The target was the toxin Tse2 from Pseudomonas aeruginosa.

Target sequence: MSYDYEKTSLTLYRAVFKANYDGDVGRYLHPDKELAEAAEVAPLLHPTFDSPNTPGVPARAPDIVAGRDGLYAPDTGGTSVFDRAGVLRRADGDFVIPDGTDIPPDLKVKQDSYNKRLQATHYTIMPAKPMYREVLMGQLDNFVRNAIRRQWEKARGL

Starting minibinder sequence: QFSAKELMIEFEGFLIDHDVERAYEVAIIAINEGFDEDVLEVVETLTEDEFRELREKLLRELRRR

Predicted complex (target, then binder):
């Protein structure tokens, strides 16, 4: 393959709330070799596509909103990550996207603002071009696989 | 029927989104459910100018209880 992927220039952290997922996502807080080789991964980097409907609590906007054409475009939202671990105290832990992780070419990682309260810089993982939800989900899952592989490379000194 | 953890996750989420109005609403729900110490802990970190009014309003509510 003649095309090289763009890579993350720093380590990024995705807060994990286990209650949001079916199955044992705790493995992703300390991935092992089996996860590094897995074809399917938990949807750890999926944004919310729909507002939760919890009676009596204000509804949060979805993390990303499609246009009238049904496509998710750059700068319409995405998946929140931070440049420091443990930013969200009530999370069960963080999924780590190490520096040097291949960024799928249809995704980009945008630096947003520094958050003084959290003492961390917020980043948004988003589509690099318009795409359907299923394509975005697949690319985000590829990013998870790339991050786990990179964690294993780093653990082996590579 | 809300836990402190659930309400505080939503409160923090609205703060990250800079949605001051909804952050206030969920913080009030948390205070009314008896989670005033959890709310106070976060309120004490609200030092940026954009949160000044929110901080003052929530401190007022916490003193009232």
């Amino acid at each position: 393959m003649s095309y090289d992927y763009e890579k993350t220039s720093l380590t990024l952290y995705r807060a994990v709330f286990k209650a949001n997922y079916d199955g044992d996502v705790g493995r992703y807080l300390h991935p092992d070799k089996e996860l590094a080789e897995a074809a399917e991964v938990a949807p750890l980097l999926h944004p919310t596509f729909d507002s939760p409907n919890t009676p009596g609590v204000p509804a949060r906007a979805p993390d990303i909103v499609a246009g009238r054409d049904g496509l998710y475009a750059p700068d319409t939202g995405g998946t929140s990550v931070f440049d420091r671990a443990g930013v969200l105290r009530r999370a069960d832990g963080d999924f780590v996207i190490p520096d040097g992780t291949d960024i799928p070419p249809d995704l980009k990682v945008k630096q947003d603002s520094y958050n003084k309260r959290l003492q961390a810089t917020h980043y948004t993982i988003m589509p690099a071009k318009p795409m359907y939800r299923e394509v975005l989900m697949g690319q985000l899952d590829n990013f998870v696989r790339n991050a786990i592989r990179r964690q294993w490379e780093k653990a082996r000194g590579l | 029927q809300f836990s402190a953890k659930e309400l505080m996750i939503e409160f923090e989420g609205f703060l990250i989104d800079h949605d001051v109005e909804r952050a206030y609403e969920v913080a009030i729900i948390a205070i009314n459910e008896g989670f005033d110490e959890d709310v106070l802990e976060v309120v004490e970190t609200l030092t940026e100018d954009e949160f000044r009014e929110l901080r003052e309003k929530l401190l007022r509510e916490l003193r009232r209880r």

Every structure and every shift in binding described here was predicted by computation, and none was checked by measurement.

## Trial 1

Gly13Leu + Ile29Val was, in short, predicted to be far better, and it became the parent sequence. The starting binder had no reliably modeled position on Tse2. Now Leu13, in its first helix, lay against target Arg60, while Val29, in the second, grazed target Gly56. Leucine favors a helix more than glycine does and can cover the hydrocarbon stem of an arginine. Either property may have helped, although neither change was tested alone.

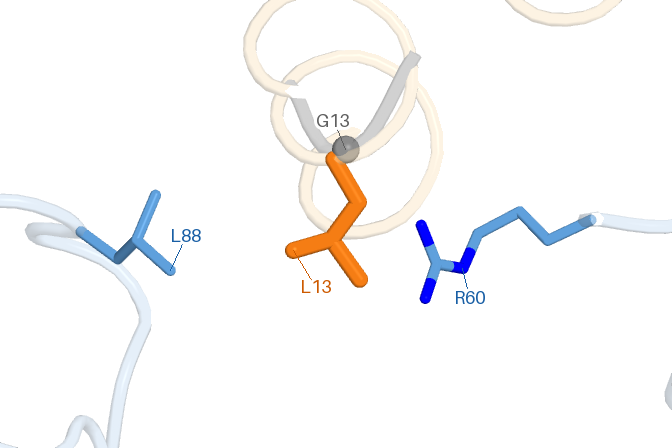
Gly13Leu is shown near target Arg60 and Leu88, with the old side chain in gray, the new one in orange and target residues in blue. Here and below, any dashes link polar atoms that lie close in one sampled model; only those that persist from model to model count as bonds in the text.

## Trial 2

With Ile31Leu + Thr47Val, the binder was predicted to hold the target about as firmly, and the parent sequence was kept. Neither position 31, in the second helix, nor position 47, in a loop, touched Tse2 consistently before or after. Binder Phe2 picked up a contact with target Gly56, to no evident benefit.

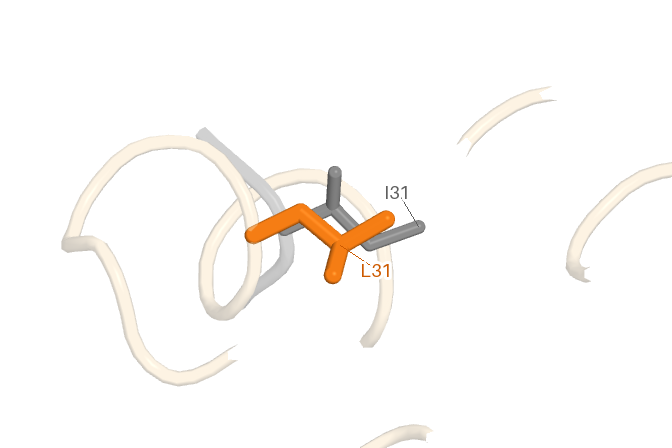
Ile31Leu is shown with no target residue near enough to draw.

## Trial 3

The modeled complex suggested that Glu37Lys + Glu48Asp left binding essentially unchanged, so the pair was not adopted. Position 37, in the third helix, made no lasting contact with either charge. In the loop, Asp48 rested against target Lys116 as glutamate had and added a salt bridge to it. That gain may have been offset as binder Phe14 left target Ala59 and binder Arg22 left target Pro58.

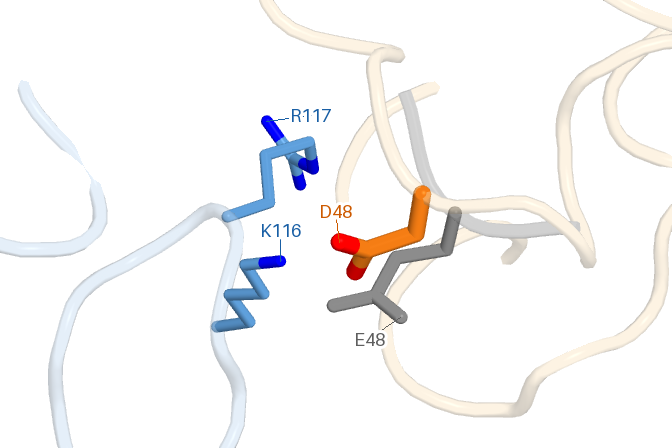
Glu48Asp is shown beside target Lys116 and Arg117.

## Trial 4

The predicted outcome of Val29Asn + Asp38Tyr for engagement of the target was a large loss, and the parent sequence stood. Asn29 turned valine's slight contact with target Gly56 into a hydrogen bond to its backbone. In the third helix, Tyr38 lay against target Arg90 but gave up aspartate's salt bridge to it. Binder Glu12 and Phe14 also lost contact with target Leu88 and Ala59, respectively. The missing charge pair or the cost of stripping water from asparagine could have outweighed the new bonding.

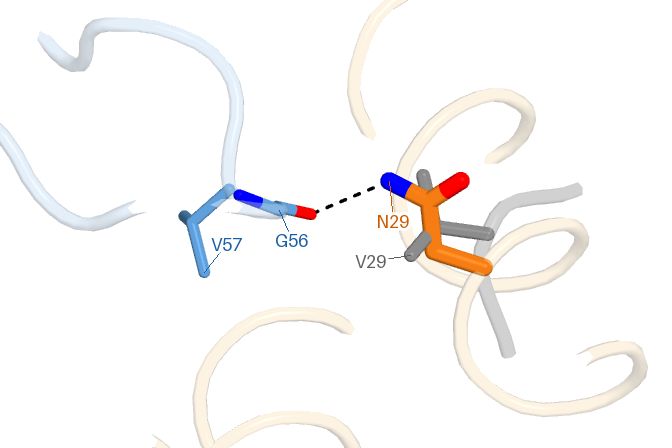
Val29Asn is shown near target Gly56 and Val57.

## Trial 5

The computed verdict on Lys5Asp + Glu12Asn + Asp17Gln, all in the first helix, was far worse, and the changes were dropped. Position 5 switched its salt bridge from target Asp92 to target Arg90. Glu12 had touched target Leu88 and paired with target Arg117, whereas Asn12 offered only a hydrogen bond to that arginine. Gln17 still met target Arg60, but without aspartate's salt bridge. Neutralizing acids that faced arginines was a plausible cause, though their separate effects were unresolved.

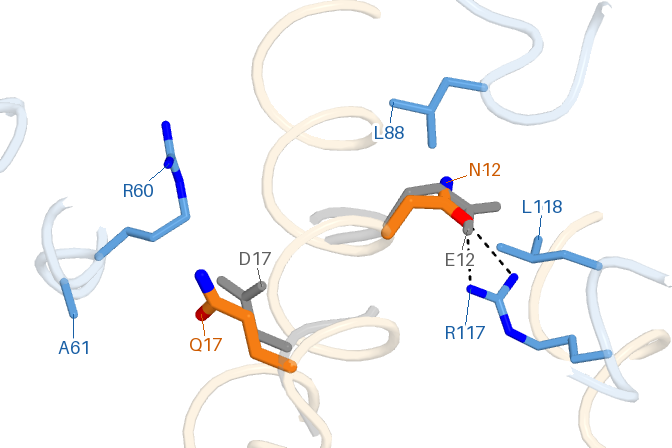
Glu12Asn + Asp17Gln is shown with target Arg60, Ala61, Leu88, Arg117 and Leu118.

## Trial 6

With Phe2His + Leu46Ile + Glu48Asp, the binder was predicted to hold the target more firmly, and this became the parent sequence. Near the amino terminus, His2 kept phenylalanine's contact with target Val57, added one with Gly56 and hydrogen-bonded to the backbone of Pro55. Histidine's ring can both pack and bond, which may suit this target loop. In the binder's later loop, Ile46 only brushed target Arg117, as leucine had, and Asp48 traded packing against target Lys116 for faint contact with Lys116 and Arg117. His2 offered the most visible explanation, but the gain belonged to the whole set.

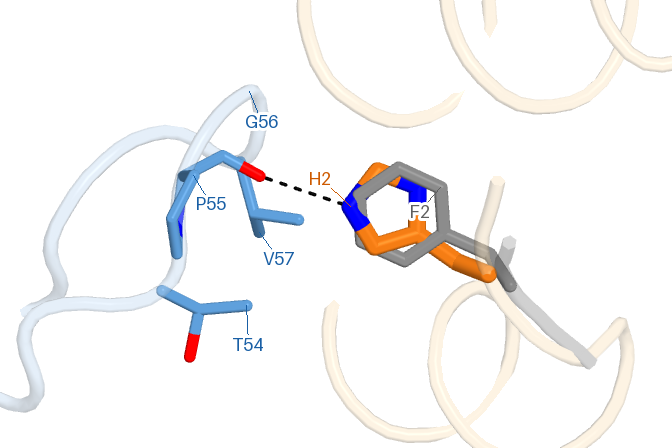
Phe2His is shown beside target Thr54, Pro55, Gly56 and Val57.

## Trial 7

Modeling suggested that Lys5Asp + Ile16Ala + Ile46Leu loosened binding relative to the parent sequence, which was retained. Ile16, in the first helix, had nestled against target Phe82, Leu88 and Leu118. Alanine lost those contacts and made only a backbone hydrogen bond to target Asn115. Asp5 again paired with target Arg90 in place of Asp92, and position 46 still skimmed target Arg117. Uncovering the hydrophobic patch seemed the likeliest cost, since a methyl group cannot fill the space of an isoleucine.

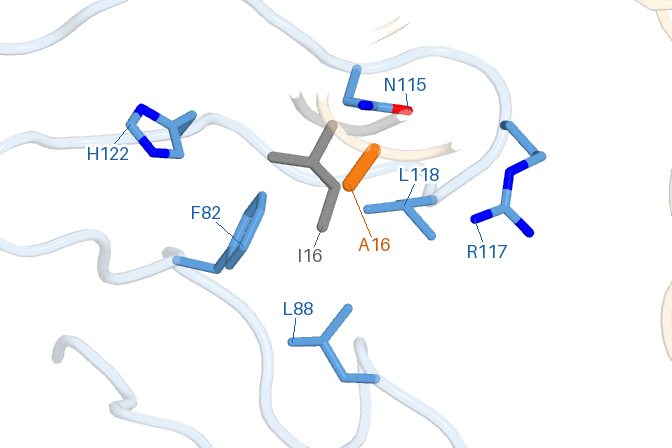
Ile16Ala is shown among target Phe82, Leu88, Asn115, Arg117, Leu118 and His122.

## Trial 8

For Lys5Glu + Ile16Glu, the computed result was a large loss of engagement, and both changes were discarded. In the parent sequence, Lys5 touched target Arg90 and paired with Asp92, while Ile16 covered the target's hydrophobic patch. The variant could not be placed reliably, so its contacts were unknown. Burying a carboxylate among nonpolar groups is costly and might explain the result, although the charge reversal at position 5 could have contributed.

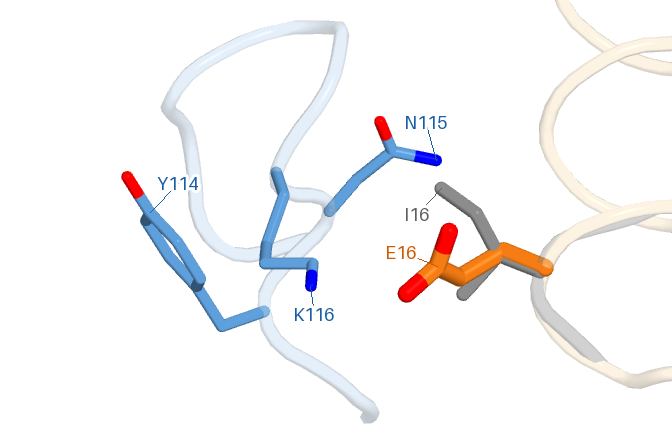
Ile16Glu is shown near target Tyr114, Asn115 and Lys116, with the old binder superimposed on the new pose.

## Trial 9

In a word, the prediction for Lys5Asp + Glu10Met was neutral, and the parent sequence stayed. Position 5 once more exchanged target Asp92 for Arg90 as its charged partner. Further along the first helix, Met10 surrendered glutamate's salt bridge to target Arg60 and settled against target Val57, as did binder Leu7. New nonpolar contacts may have balanced those lost. Since Asp5 was tolerated here, suspicion in trials 5 and 7 fell more heavily on its companion changes.

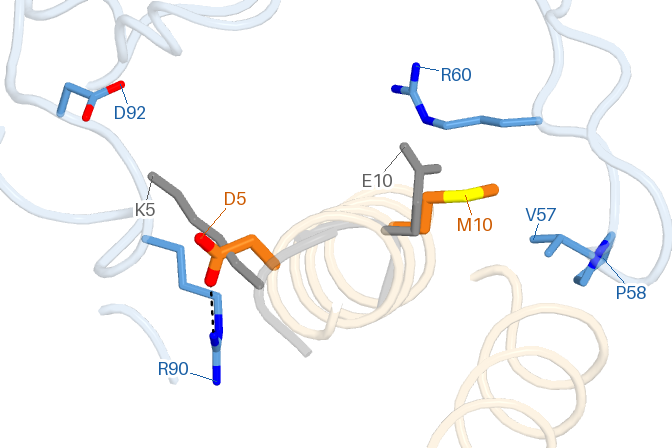
Lys5Asp + Glu10Met is shown with target Val57, Pro58, Arg60, Arg90 and Asp92.

## Trial 10

With Glu10Met + Leu13Gln, the binder was expected to hold the target less firmly, and the pair was set aside. Met10 again moved from target Arg60 to Val57, while Gln13 lay against Arg60 as leucine had. Among other losses, binder His2 no longer hydrogen-bonded to target Pro55. Polar glutamine may have been a poorer packing partner than leucine, but Met10 also lacked the Asp5 that had accompanied it in trial 9, so the cause remained uncertain.

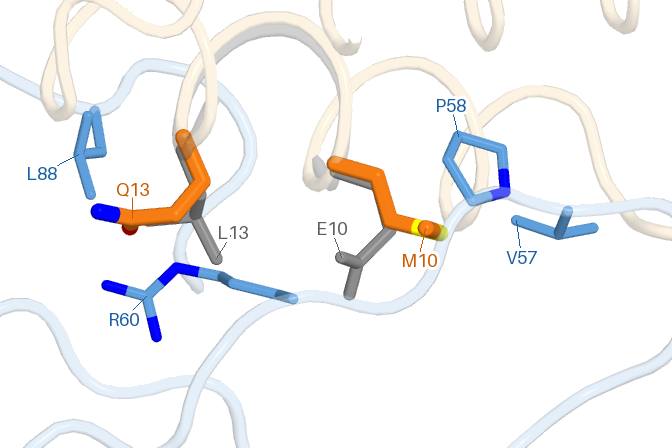
Glu10Met + Leu13Gln is shown near target Val57, Pro58, Arg60 and Leu88.

## Trial 11

The modeled complex indicated that Ile31Leu + Thr47Val tightened binding, and this variant became the parent sequence. Position 31 still had no consistent partner on Tse2. Thr47 had only grazed target Lys116 and Arg117, whereas Val47 sat against Lys116, plausibly because a methyl in place of a hydroxyl suited the lysine's hydrocarbon stem. The same pair had been neutral in trial 2. The changes adopted since, perhaps the neighboring Ile46 and Asp48, had evidently altered its value.

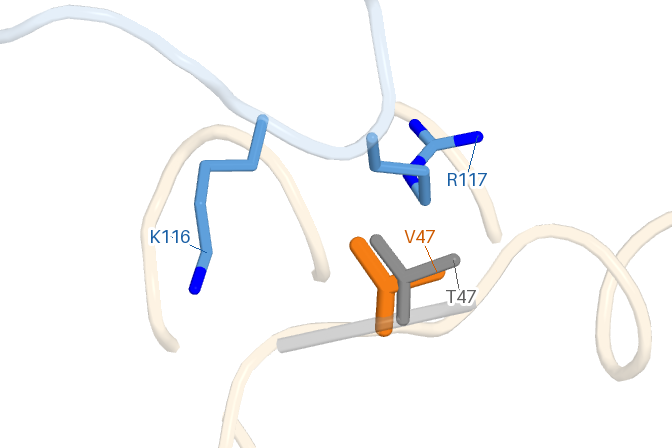
Thr47Val is shown beside target Lys116 and Arg117.

## Trial 12

The predicted effect of Phe14Met + Leu15Lys on engagement was a severe loss, and neither change was kept. In the first helix, Phe14 had spanned target Pro58, Ala59 and Arg60, and Leu15 had leaned on target Arg117. The variant gave no trustworthy model of the complex. Methionine lacks a flat ring to lay against proline, and lysine would bring positive charge toward an arginine, so either could have been responsible.

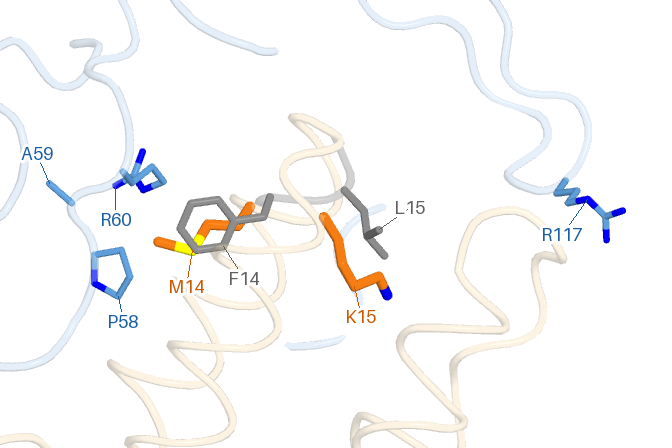
Phe14Met + Leu15Lys is shown with target Pro58, Ala59, Arg60 and Arg117.

## Trial 13

Put briefly, His2Ser + Leu13Glu was predicted to be slightly worse, and the parent sequence remained. Ser2 lost histidine's hydrogen bond to target Pro55 and its packing against Val57, making only glancing contact with Thr54 and Val57. Glu13 stayed against target Arg60 but formed no salt bridge, and binder Lys5 lost its bridge to target Asp92. General attraction between glutamate and arginine may have softened the loss, though the contacts did not establish this.

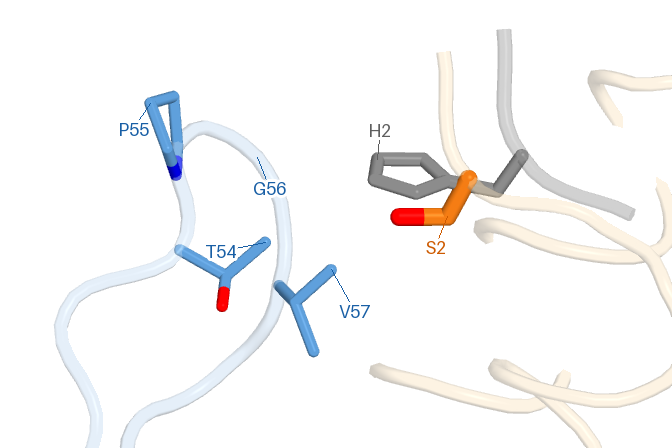
His2Ser is shown beside target Thr54, Pro55, Gly56 and Val57.

## Trial 14

With Ile16Val + Asp38Trp, the binder was computed to hold the target far less firmly, and the changes were rejected. Ile16 had covered target Phe82, Leu88 and Leu118, while Asp38 by now only brushed target Arg90. No dependable arrangement emerged for the variant. Valine may have been too short for the patch, or tryptophan too bulky for its site. Both readings fitted the earlier losses involving Ala16 and Tyr38.

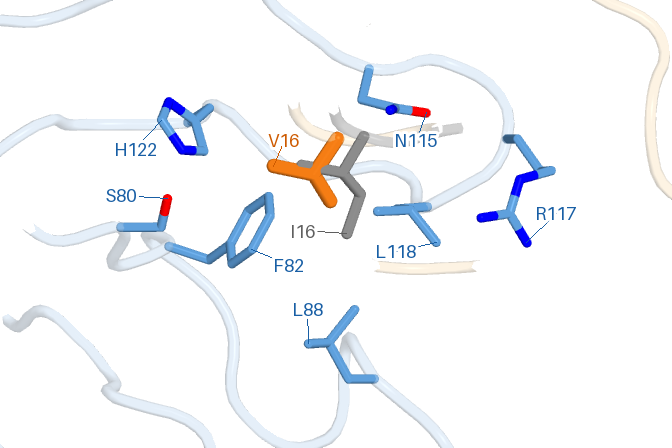
Ile16Val is shown among target residues including Phe82, Leu88 and Leu118.

## Trial 15

The model suggested that His2Tyr + Glu10Met + Thr45Gly greatly loosened binding, leaving the parent sequence in place. Tyr2 preserved histidine's contacts with target Pro55 and Val57, and Met10 again exchanged target Arg60 for Val57. In the third helix, Thr45 had both packed against and hydrogen-bonded to target Arg117, which glycine scarcely reached. Removing that side chain, and possibly destabilizing the helix, was a reasonable but unproven explanation.

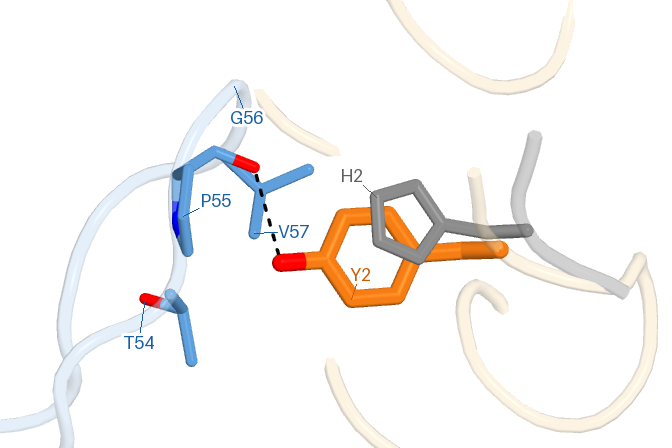
His2Tyr is shown near target Thr54, Pro55, Gly56 and Val57.

## Trial 16

The outcome of Phe14Trp + Glu41Gln + Val47Asp was a large predicted loss of engagement, and the set was not carried forward. Trp14 retained phenylalanine's contacts with target Pro58, Ala59 and Arg60. In the third helix, Gln41 replaced salt bridges to target Arg89 and Arg90 with a hydrogen bond to Arg90. Asp47 hardly reached target Lys116, where valine had packed. Binder Lys5 and Ile9 also left target Arg90, and binder Glu10 lost its bridge to target Arg60. The disruption was too widespread to assign to one change.

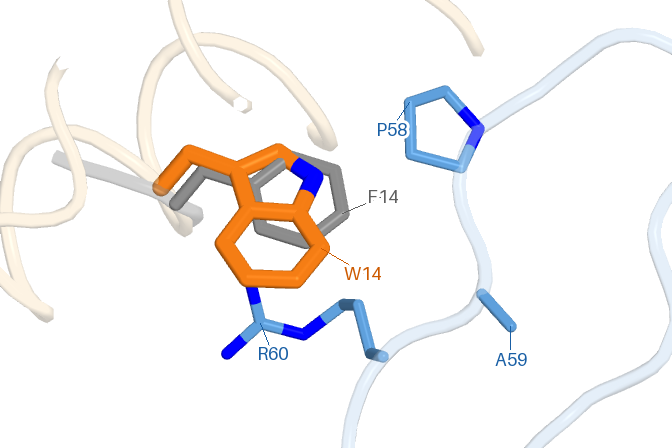
Phe14Trp is shown beside target Pro58, Ala59 and Arg60.

## The resulting design

The best design was that of trial 11, which carried Phe2His + Gly13Leu + Ile29Val + Ile31Leu + Leu46Ile + Thr47Val + Glu48Asp. It was predicted to bind far better than the starting sequence, through a confidently modeled interface.

Final sequence: QHSAKELMIEFELFLIDHDVERAYEVAIVALNEGFDEDVLEVVETIVDDEFRELREKLLRELRRR

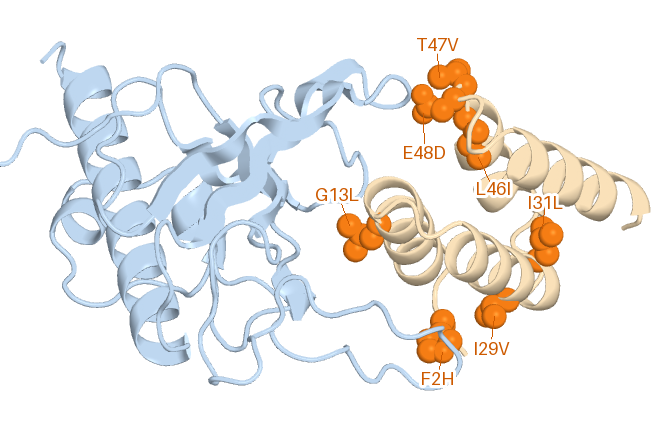
The whole final complex is shown with the target in pale blue, the binder in pale orange and the side chains that differ from the start as orange spheres.

The predictions favored a binder whose first helix carried most of the interface through nonpolar side chains. Ile16 covered target Phe82, Leu88 and Leu118, the ring of Phe14 spanned target Pro58 to Arg60, and Leu13 and Leu15 lay against target Arg60 and Arg117, respectively. Binder Met8 and Ile9 also met target Arg90 but were never varied.

Around this core, the favored designs answered the target's arginines with acids: Glu12 for Arg117, Glu41 for Arg89 and Arg90, and Glu10 for Arg60, although Glu10 and Lys5 could be replaced together with little predicted effect. At the edges, they had a hydrogen-bonding ring at position 2 for target Pro55 and Val57, threonine at 45 for target Arg117, and a small nonpolar residue at 47 for target Lys116.

The predictions disfavored combinations that shortened or charged binder position 16, made 13 polar, replaced Phe14 or Leu15, neutralized the acids at 12, 17 or 41, or placed a large aromatic residue at 38 or glycine at 45. Because every trial combined changes, each of these preferences remained an inference about what Tse2 would accept.